The target was a HicB family protein from Coriobacteriia.

Target sequence: MGKYVYAAIVRPDVDDGGFWAEVPDLPGCFGQGEDYIGAIENVLDGIETHLVALAESGKPIPKATVISADDGDVVYVYAKTDGLKLGVPTISAAEAARRLGVTKGRVSQLISEGRLVAERSAAGTQVTVDSVEAYAAGNRSPGRPKKSAAMA

Starting minibinder sequence: MTLDEFYDEADEILEEYGIDADDVEVEIDEYDPGSPGIVVTKDKNIFLGKPSELSIEAFLEIADRLIELARKLQ

All structures and changes in binding described here were computed predictions, not measurements.

The first mutant, Leu48Gly/Lys50Glu/Leu60Met, scored below the starting design, which remained the incumbent. Binder Leu48, in strand 3, had grazed target Val75 and Tyr76, and loop residue Lys50 had rested against that same tyrosine. Binder Leu60, in helix 2, had lain against target Val5 and Tyr78. The mutant could not be placed reliably on the target, and no single substitution could be blamed.

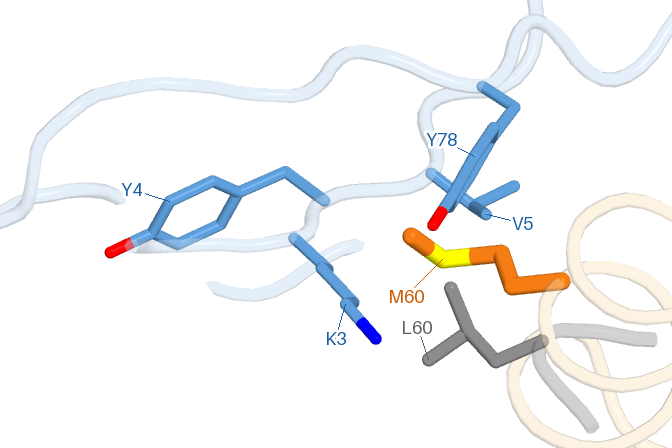
Leu60Met laid onto the earlier design's pose, with the old side chain in gray, the new one in orange and target Lys3, Tyr4, Val5 and Tyr78 in blue. Each close-up shows one of several predicted models, with close polar atoms joined by dashes; some don't hold up in repeat predictions, and the text doesn't count them.

Phe47Tyr/Phe59Leu/Arg71Gln was predicted to boost binding and became the incumbent. In binder strand 3, Phe47 had only brushed target Val75, Tyr76 and Val77, whereas Tyr47 settled against Ile40 on a target helix. In binder helix 2, Leu59 kept the contact with target Tyr76, and Gln71 removed a positive charge near target Lys80, possibly easing repulsion. Binder Ile56 also reached target Ala64, and binder Leu60 reached target Lys3 and Tyr4. This mutant alone could not apportion the credit.

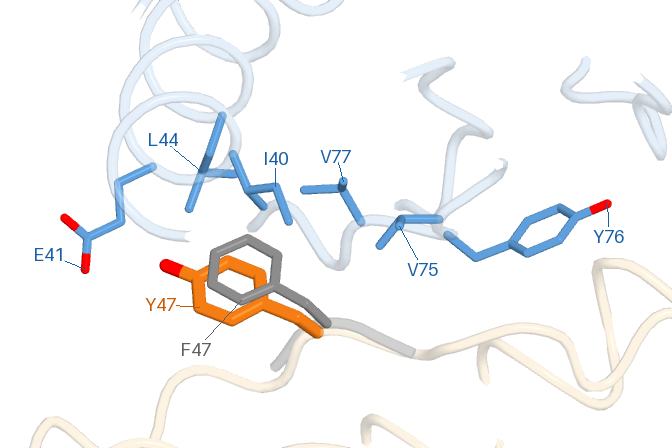
Phe47Tyr with target Ile40, Glu41, Leu44, Val75, Tyr76 and Val77.

The reversion Leu59Phe was expected to hurt. Binder Leu59 had sat against target Tyr76, and with phenylalanine restored the binding arrangement became uncertain. This isolated a preference for leucine in this background, perhaps because it fitted beside the tyrosine more easily than a larger, rigid ring.

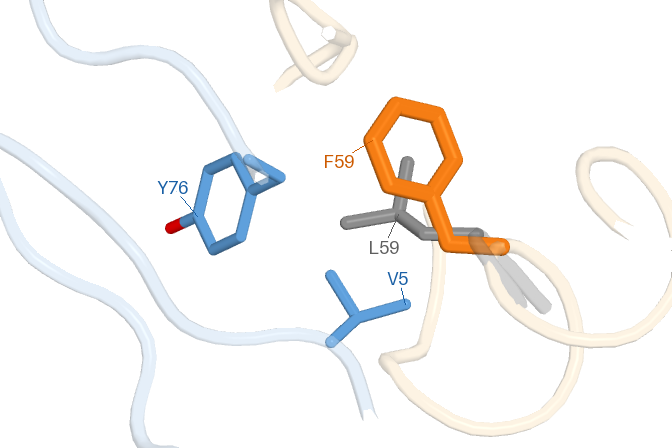
Leu59Phe with target Val5 and Tyr76.

Ile67Trp, in binder helix 2, scored above the incumbent and was carried forward. Isoleucine had contacted target Tyr78, while tryptophan covered both Tyr78 and Lys80. The broad indole ring probably suited a surface formed by an aromatic ring and the hydrocarbon stem of a lysine. Binder Tyr47 and Asp64 gained packing against target Glu41 and Tyr78, respectively, although binder Asp29 came near the like charge of that glutamate.

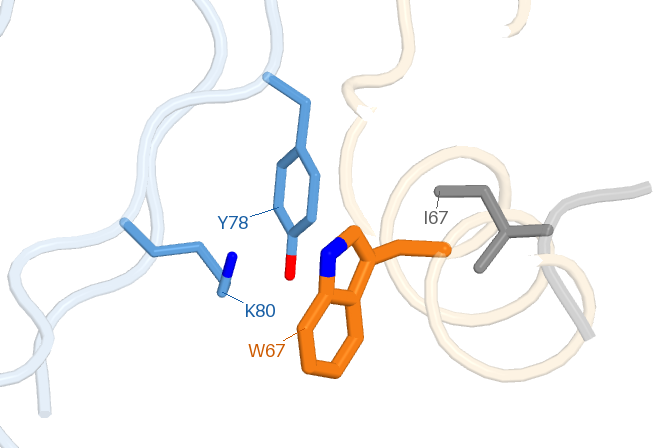
Ile67Trp with target Tyr78 and Lys80.

Leu60Val left predicted binding about the same and was not kept. The shorter side chain still met target Lys3, Tyr4 and Val5 but no longer reached Tyr78, while binder Asp29 ceased to lie near target Glu41. Either these effects offset each other or neither mattered much.

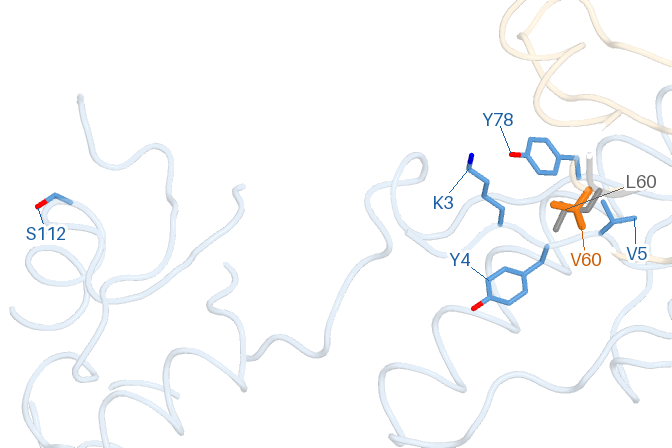
Leu60Val with target residues including Lys3, Tyr4, Val5 and Tyr78.

Leu48Pro was predicted to diminish binding. In the incumbent, binder Leu48 made a backbone hydrogen bond with target Tyr76, joining strand 3 to a target strand. Binder Pro48 and Pro51 both leaned on the tyrosine, but that bond was gone. Proline lacks an amide hydrogen and fits poorly in strands, so disrupted pairing was the likely cost.

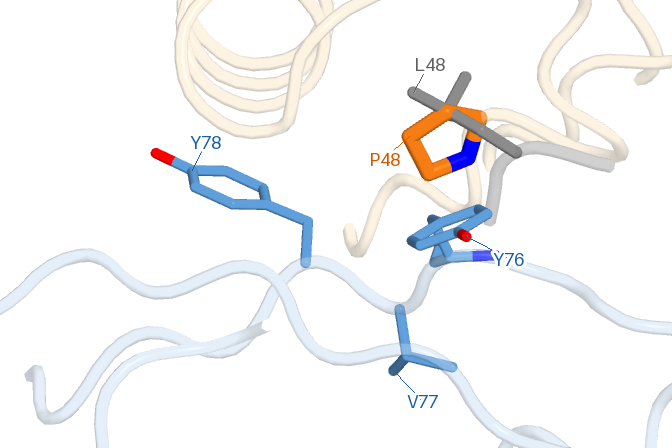
Leu48Pro with target Tyr76, Val77 and Tyr78.

Lys44His, in binder strand 3, scored about level with the incumbent, which stayed. Neither lysine nor histidine made a lasting contact with the target, consistent with a position that contributed little to the interface.

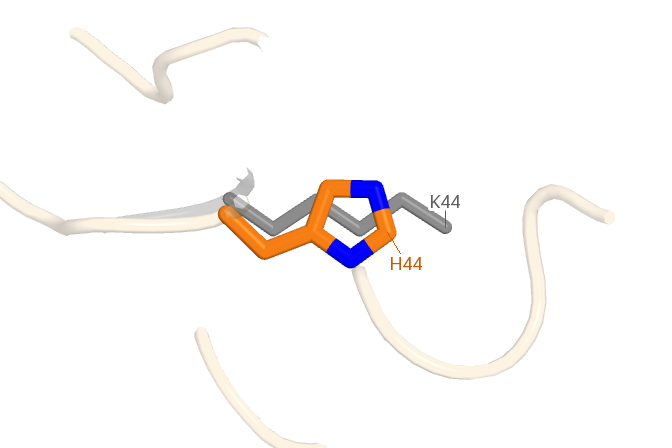
Lys44His, with no target residue near enough to be drawn.

Ser55Leu/Glu57Thr/Leu59Val scored far below the incumbent. Binder Ser55, in a loop, and Glu57, in helix 2, had no persistent target partners, while Leu59 had contacted target Tyr76. Valine is shorter and less suited to a helix than leucine, which may have mattered. However, no dependable complex emerged, and the other substitutions could have disturbed the binder's own fold.

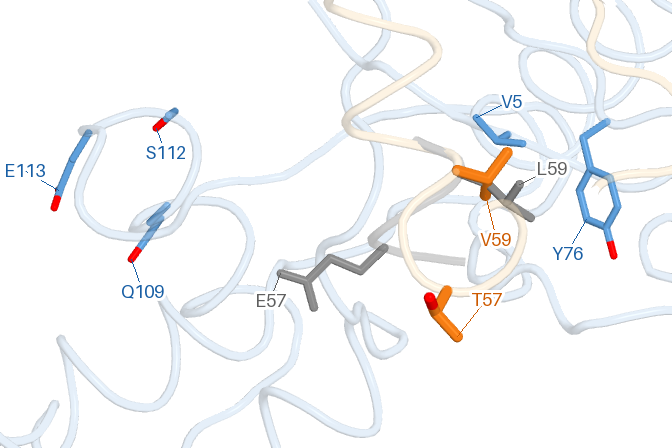
Leu59Val and Glu57Thr with target Val5, Tyr76, Gln109, Ser112 and Glu113.

Ala63Leu, in binder helix 2, was expected neither to help nor to hurt, and alanine was retained. Leucine kept the contact with target Tyr78 and added Val5, but binder Ile46 lost its packing against that tyrosine. Binder Asp29 also no longer lay near target Glu41. The extra bulk seemed to trade one contact for another.

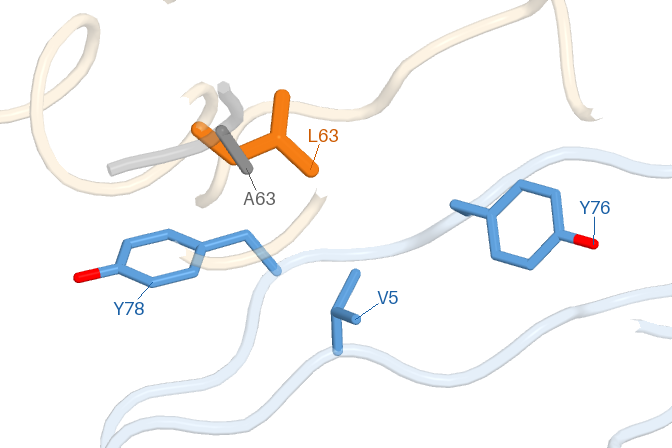
Ala63Leu with target Val5, Tyr76 and Tyr78.

The reversion Tyr47Phe was predicted to boost binding greatly and gave the new incumbent. Tyrosine had by then contacted target Ile40, Glu41, Leu44, Val75 and Val77. Phenylalanine sat among Ile37, Ile40, Val75 and Val77, an entirely nonpolar set that probably favored a ring without a hydroxyl. Binder Asn45 gained a hydrogen bond to target Glu41, and binder Asp29 was no longer close to that charge. Binder Leu48 also added packing against target Tyr76. The earlier triple mutant may therefore have improved despite its tyrosine.

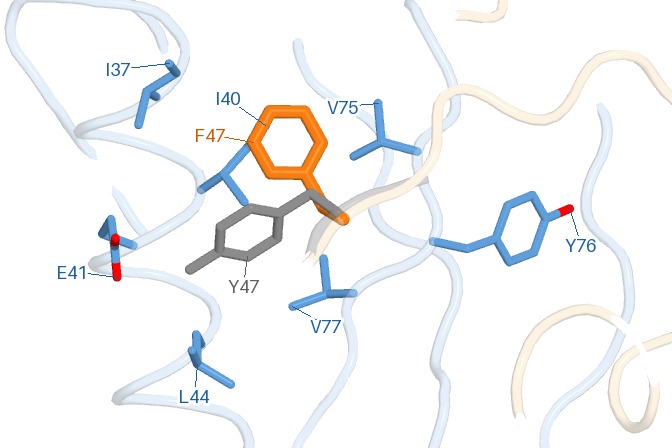
Tyr47Phe with target Ile37, Ile40, Glu41, Leu44, Val75, Tyr76 and Val77.

With Leu48Gly alone, the design scored far below the incumbent. Leucine had provided both packing and a backbone hydrogen bond to target Tyr76, whereas glycine merely skimmed Val75 and Tyr76. The binder shifted, and its Thr41 lost its hydrogen bond and packing with target Glu41. Glycine has no side chain and a flexible backbone, so it plausibly loosened the strand pairing.

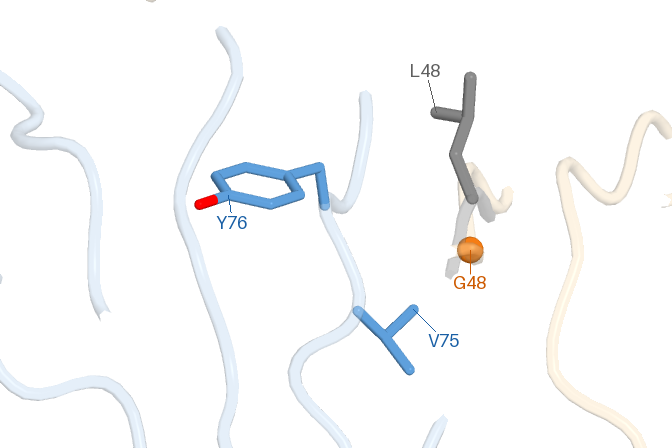
Leu48Gly with target Val75 and Tyr76.

Leu48Arg/Leu59Phe/Trp67Ile was expected to hurt severely. It replaced two binder leucines that met target Tyr76, along with the tryptophan spanning target Tyr78 and Lys80, and yielded no trustworthy placement. Phe59 and Ile67 had each been disfavored in single comparisons, so the arginine's share of the loss was unknown.

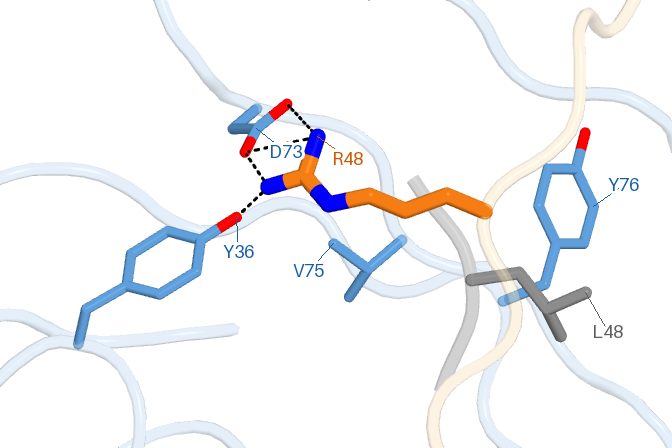
Leu48Arg with target Tyr36, Asp73, Val75 and Tyr76.

Asp29Glu/Tyr31Phe/Trp67Ile was predicted to diminish binding sharply. In a binder loop, Glu29 lost the aspartate's faint contact with target Ile37, and Phe31 held target Tyr36 and Ile37 but not Val75. Binder Ile67 kept target Tyr78 but fell short of Lys80. Binder Thr41 and Asn45 also lost their hydrogen bonds to target Glu41. New packing by binder Phe47 and Pro51 evidently did not compensate, though the substitutions could not be judged separately.

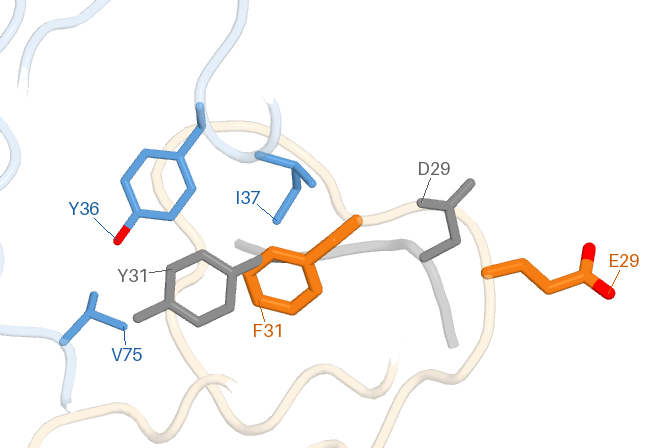
Tyr31Phe and Asp29Glu with target Tyr36, Ile37 and Val75.

Leu48Phe scored roughly even with the incumbent and was not adopted. Phenylalanine preserved both the backbone hydrogen bond and the packing with target Tyr76, suggesting that another large hydrophobic residue could serve here. Binder Pro51 gained contact with that tyrosine, while the hydrogen bonds from binder Gly34 to target Asp73 and from binder Asn45 to target Glu41 disappeared at no net cost.

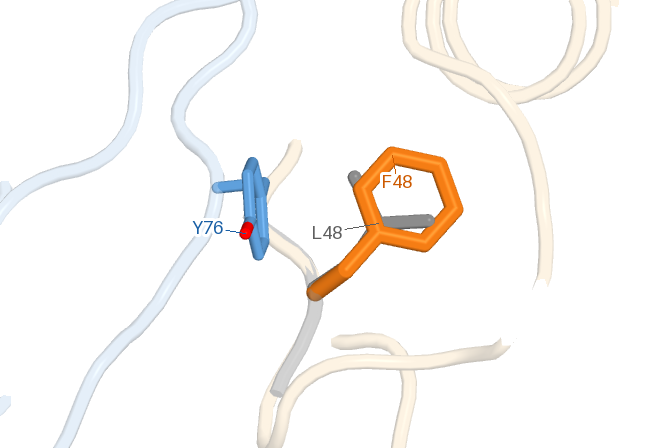
Leu48Phe with target Tyr76.

Tyr31Phe/Asn45Ser/Leu59Phe scored below the incumbent. Binder Phe31 again lacked the contact with target Val75. In strand 3, the short Ser45 lost the hydrogen bond to target Glu41 and only grazed that residue and Leu44. Binder Phe59 and Ile56 reached target Val5, but binder Lys50 and Asp64 lost packing against target Tyr76 and Tyr78, respectively. The result fitted the earlier preference for Leu59, without showing what the other substitutions cost.

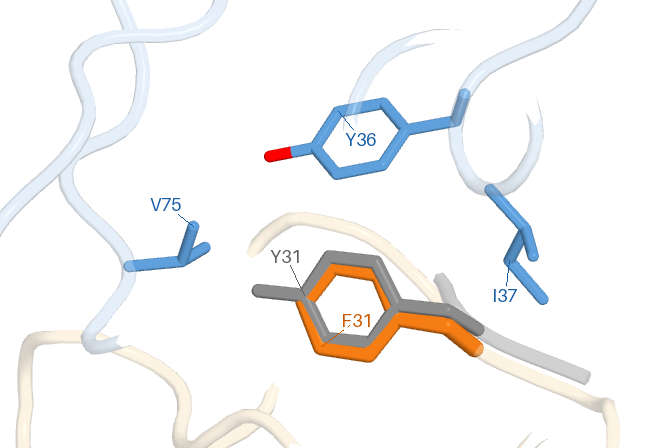
Tyr31Phe with target Tyr36, Ile37 and Val75.

For Asp43Met/Leu48Lys/Asp64Gly, predicted binding was greatly diminished. Binder Asp64, in helix 2, had formed a salt bridge with target Lys3 and a hydrogen bond to target Tyr78, and glycine kept neither. Binder Lys48 lost the leucine's hold on target Tyr76, and the binder changed position. Its loop residue Met43 removed a negative charge near target Glu41 and lightly touched target Val74 and Tyr76, but any benefit was apparently overwhelmed.

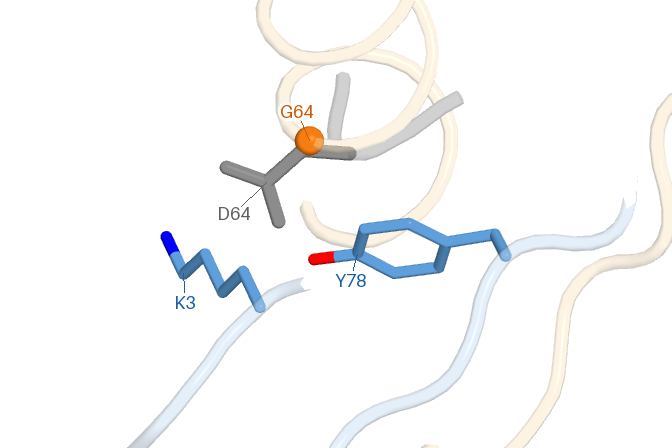
Asp64Gly with target Lys3 and Tyr78.

Gly49Arg/Lys50Glu/Trp67Ile was expected to hurt. In the binder loop after strand 3, Gly49 had scarcely met the target, whereas Arg49 lay against target Val75 and formed a salt bridge with Asp73. However, binder Glu50 lost the contact with target Tyr76, and binder Ile67 lost that with target Lys80. Binder Tyr31, Gly34 and Asn45 also gave up contacts, so the new salt bridge seemed too little to offset the losses.

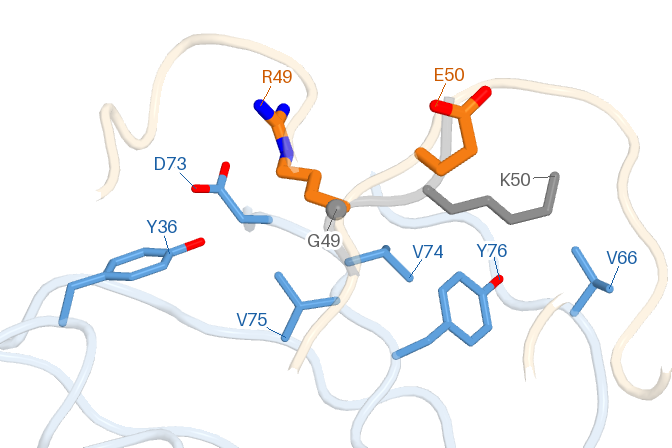
Gly49Arg and Lys50Glu with target Tyr36, Val66, Asp73, Val74, Val75 and Tyr76.

Asn45Leu scored far below the incumbent. Asparagine had hydrogen-bonded to target Glu41 and rested against Leu44. Leucine instead lay against target Tyr78 and paired with its backbone, while binder Phe47 paired with target Tyr76. Those backbone partners had belonged to binder Ile46 and Leu48, so the strand appeared to have slipped by one residue, and binder Tyr31 lost target Tyr36 and Val75. The slip was a likelier cause than the missing side-chain hydrogen bond alone, which Leu48Phe had lost without penalty.

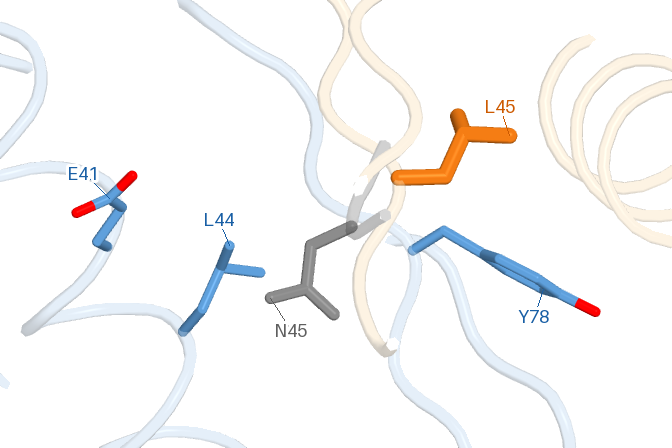
Asn45Leu with target Glu41, Leu44 and Tyr78.

The best design was the incumbent produced by Tyr47Phe. It scored far above the start, had a confidently predicted interface, and carried the net substitutions Phe59Leu/Ile67Trp/Arg71Gln.

Final sequence: MTLDEFYDEADEILEEYGIDADDVEVEIDEYDPGSPGIVVTKDKNIFLGKPSELSIEALLEIADRLWELAQKLQ

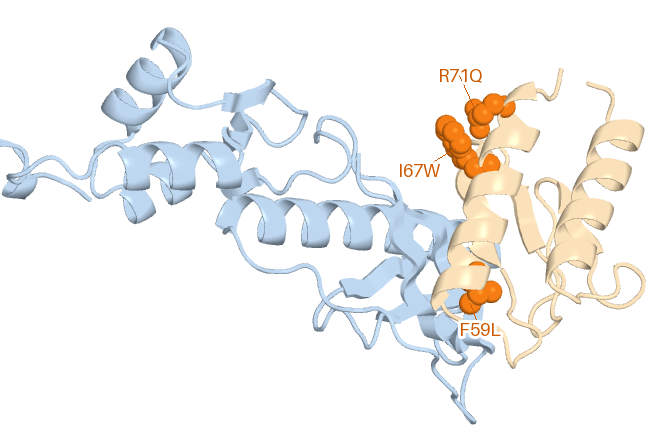
The final complex, with the target in pale blue, the binder in pale orange and side chains that differ from the start as orange spheres.

Overall, the predictions favored a binder strand paired through Ile46 and Leu48 with the backbone of target Tyr78 and Tyr76. On that strand they preferred a large hydrophobic residue at 48, asparagine at 45 beside target Glu41, and phenylalanine at 47 among target Ile37, Ile40, Val75 and Val77. Binder Tyr31 covered target Tyr36, Ile37 and Val75, though it was never changed alone.

On binder helix 2, the predictions favored leucine at 59 against target Tyr76 and tryptophan at 67 across target Tyr78 and Lys80. Binder position 60 accepted leucine or valine, and 63 accepted alanine or leucine. An acidic residue at 64 facing target Lys3 and a neutral one at 71 looked useful, but only on the evidence of combined substitutions. The clearest choices to avoid in the binder were glycine or proline at 48, leucine at 45, tyrosine at 47 and phenylalanine at 59, with positive charge at 48 also suspect.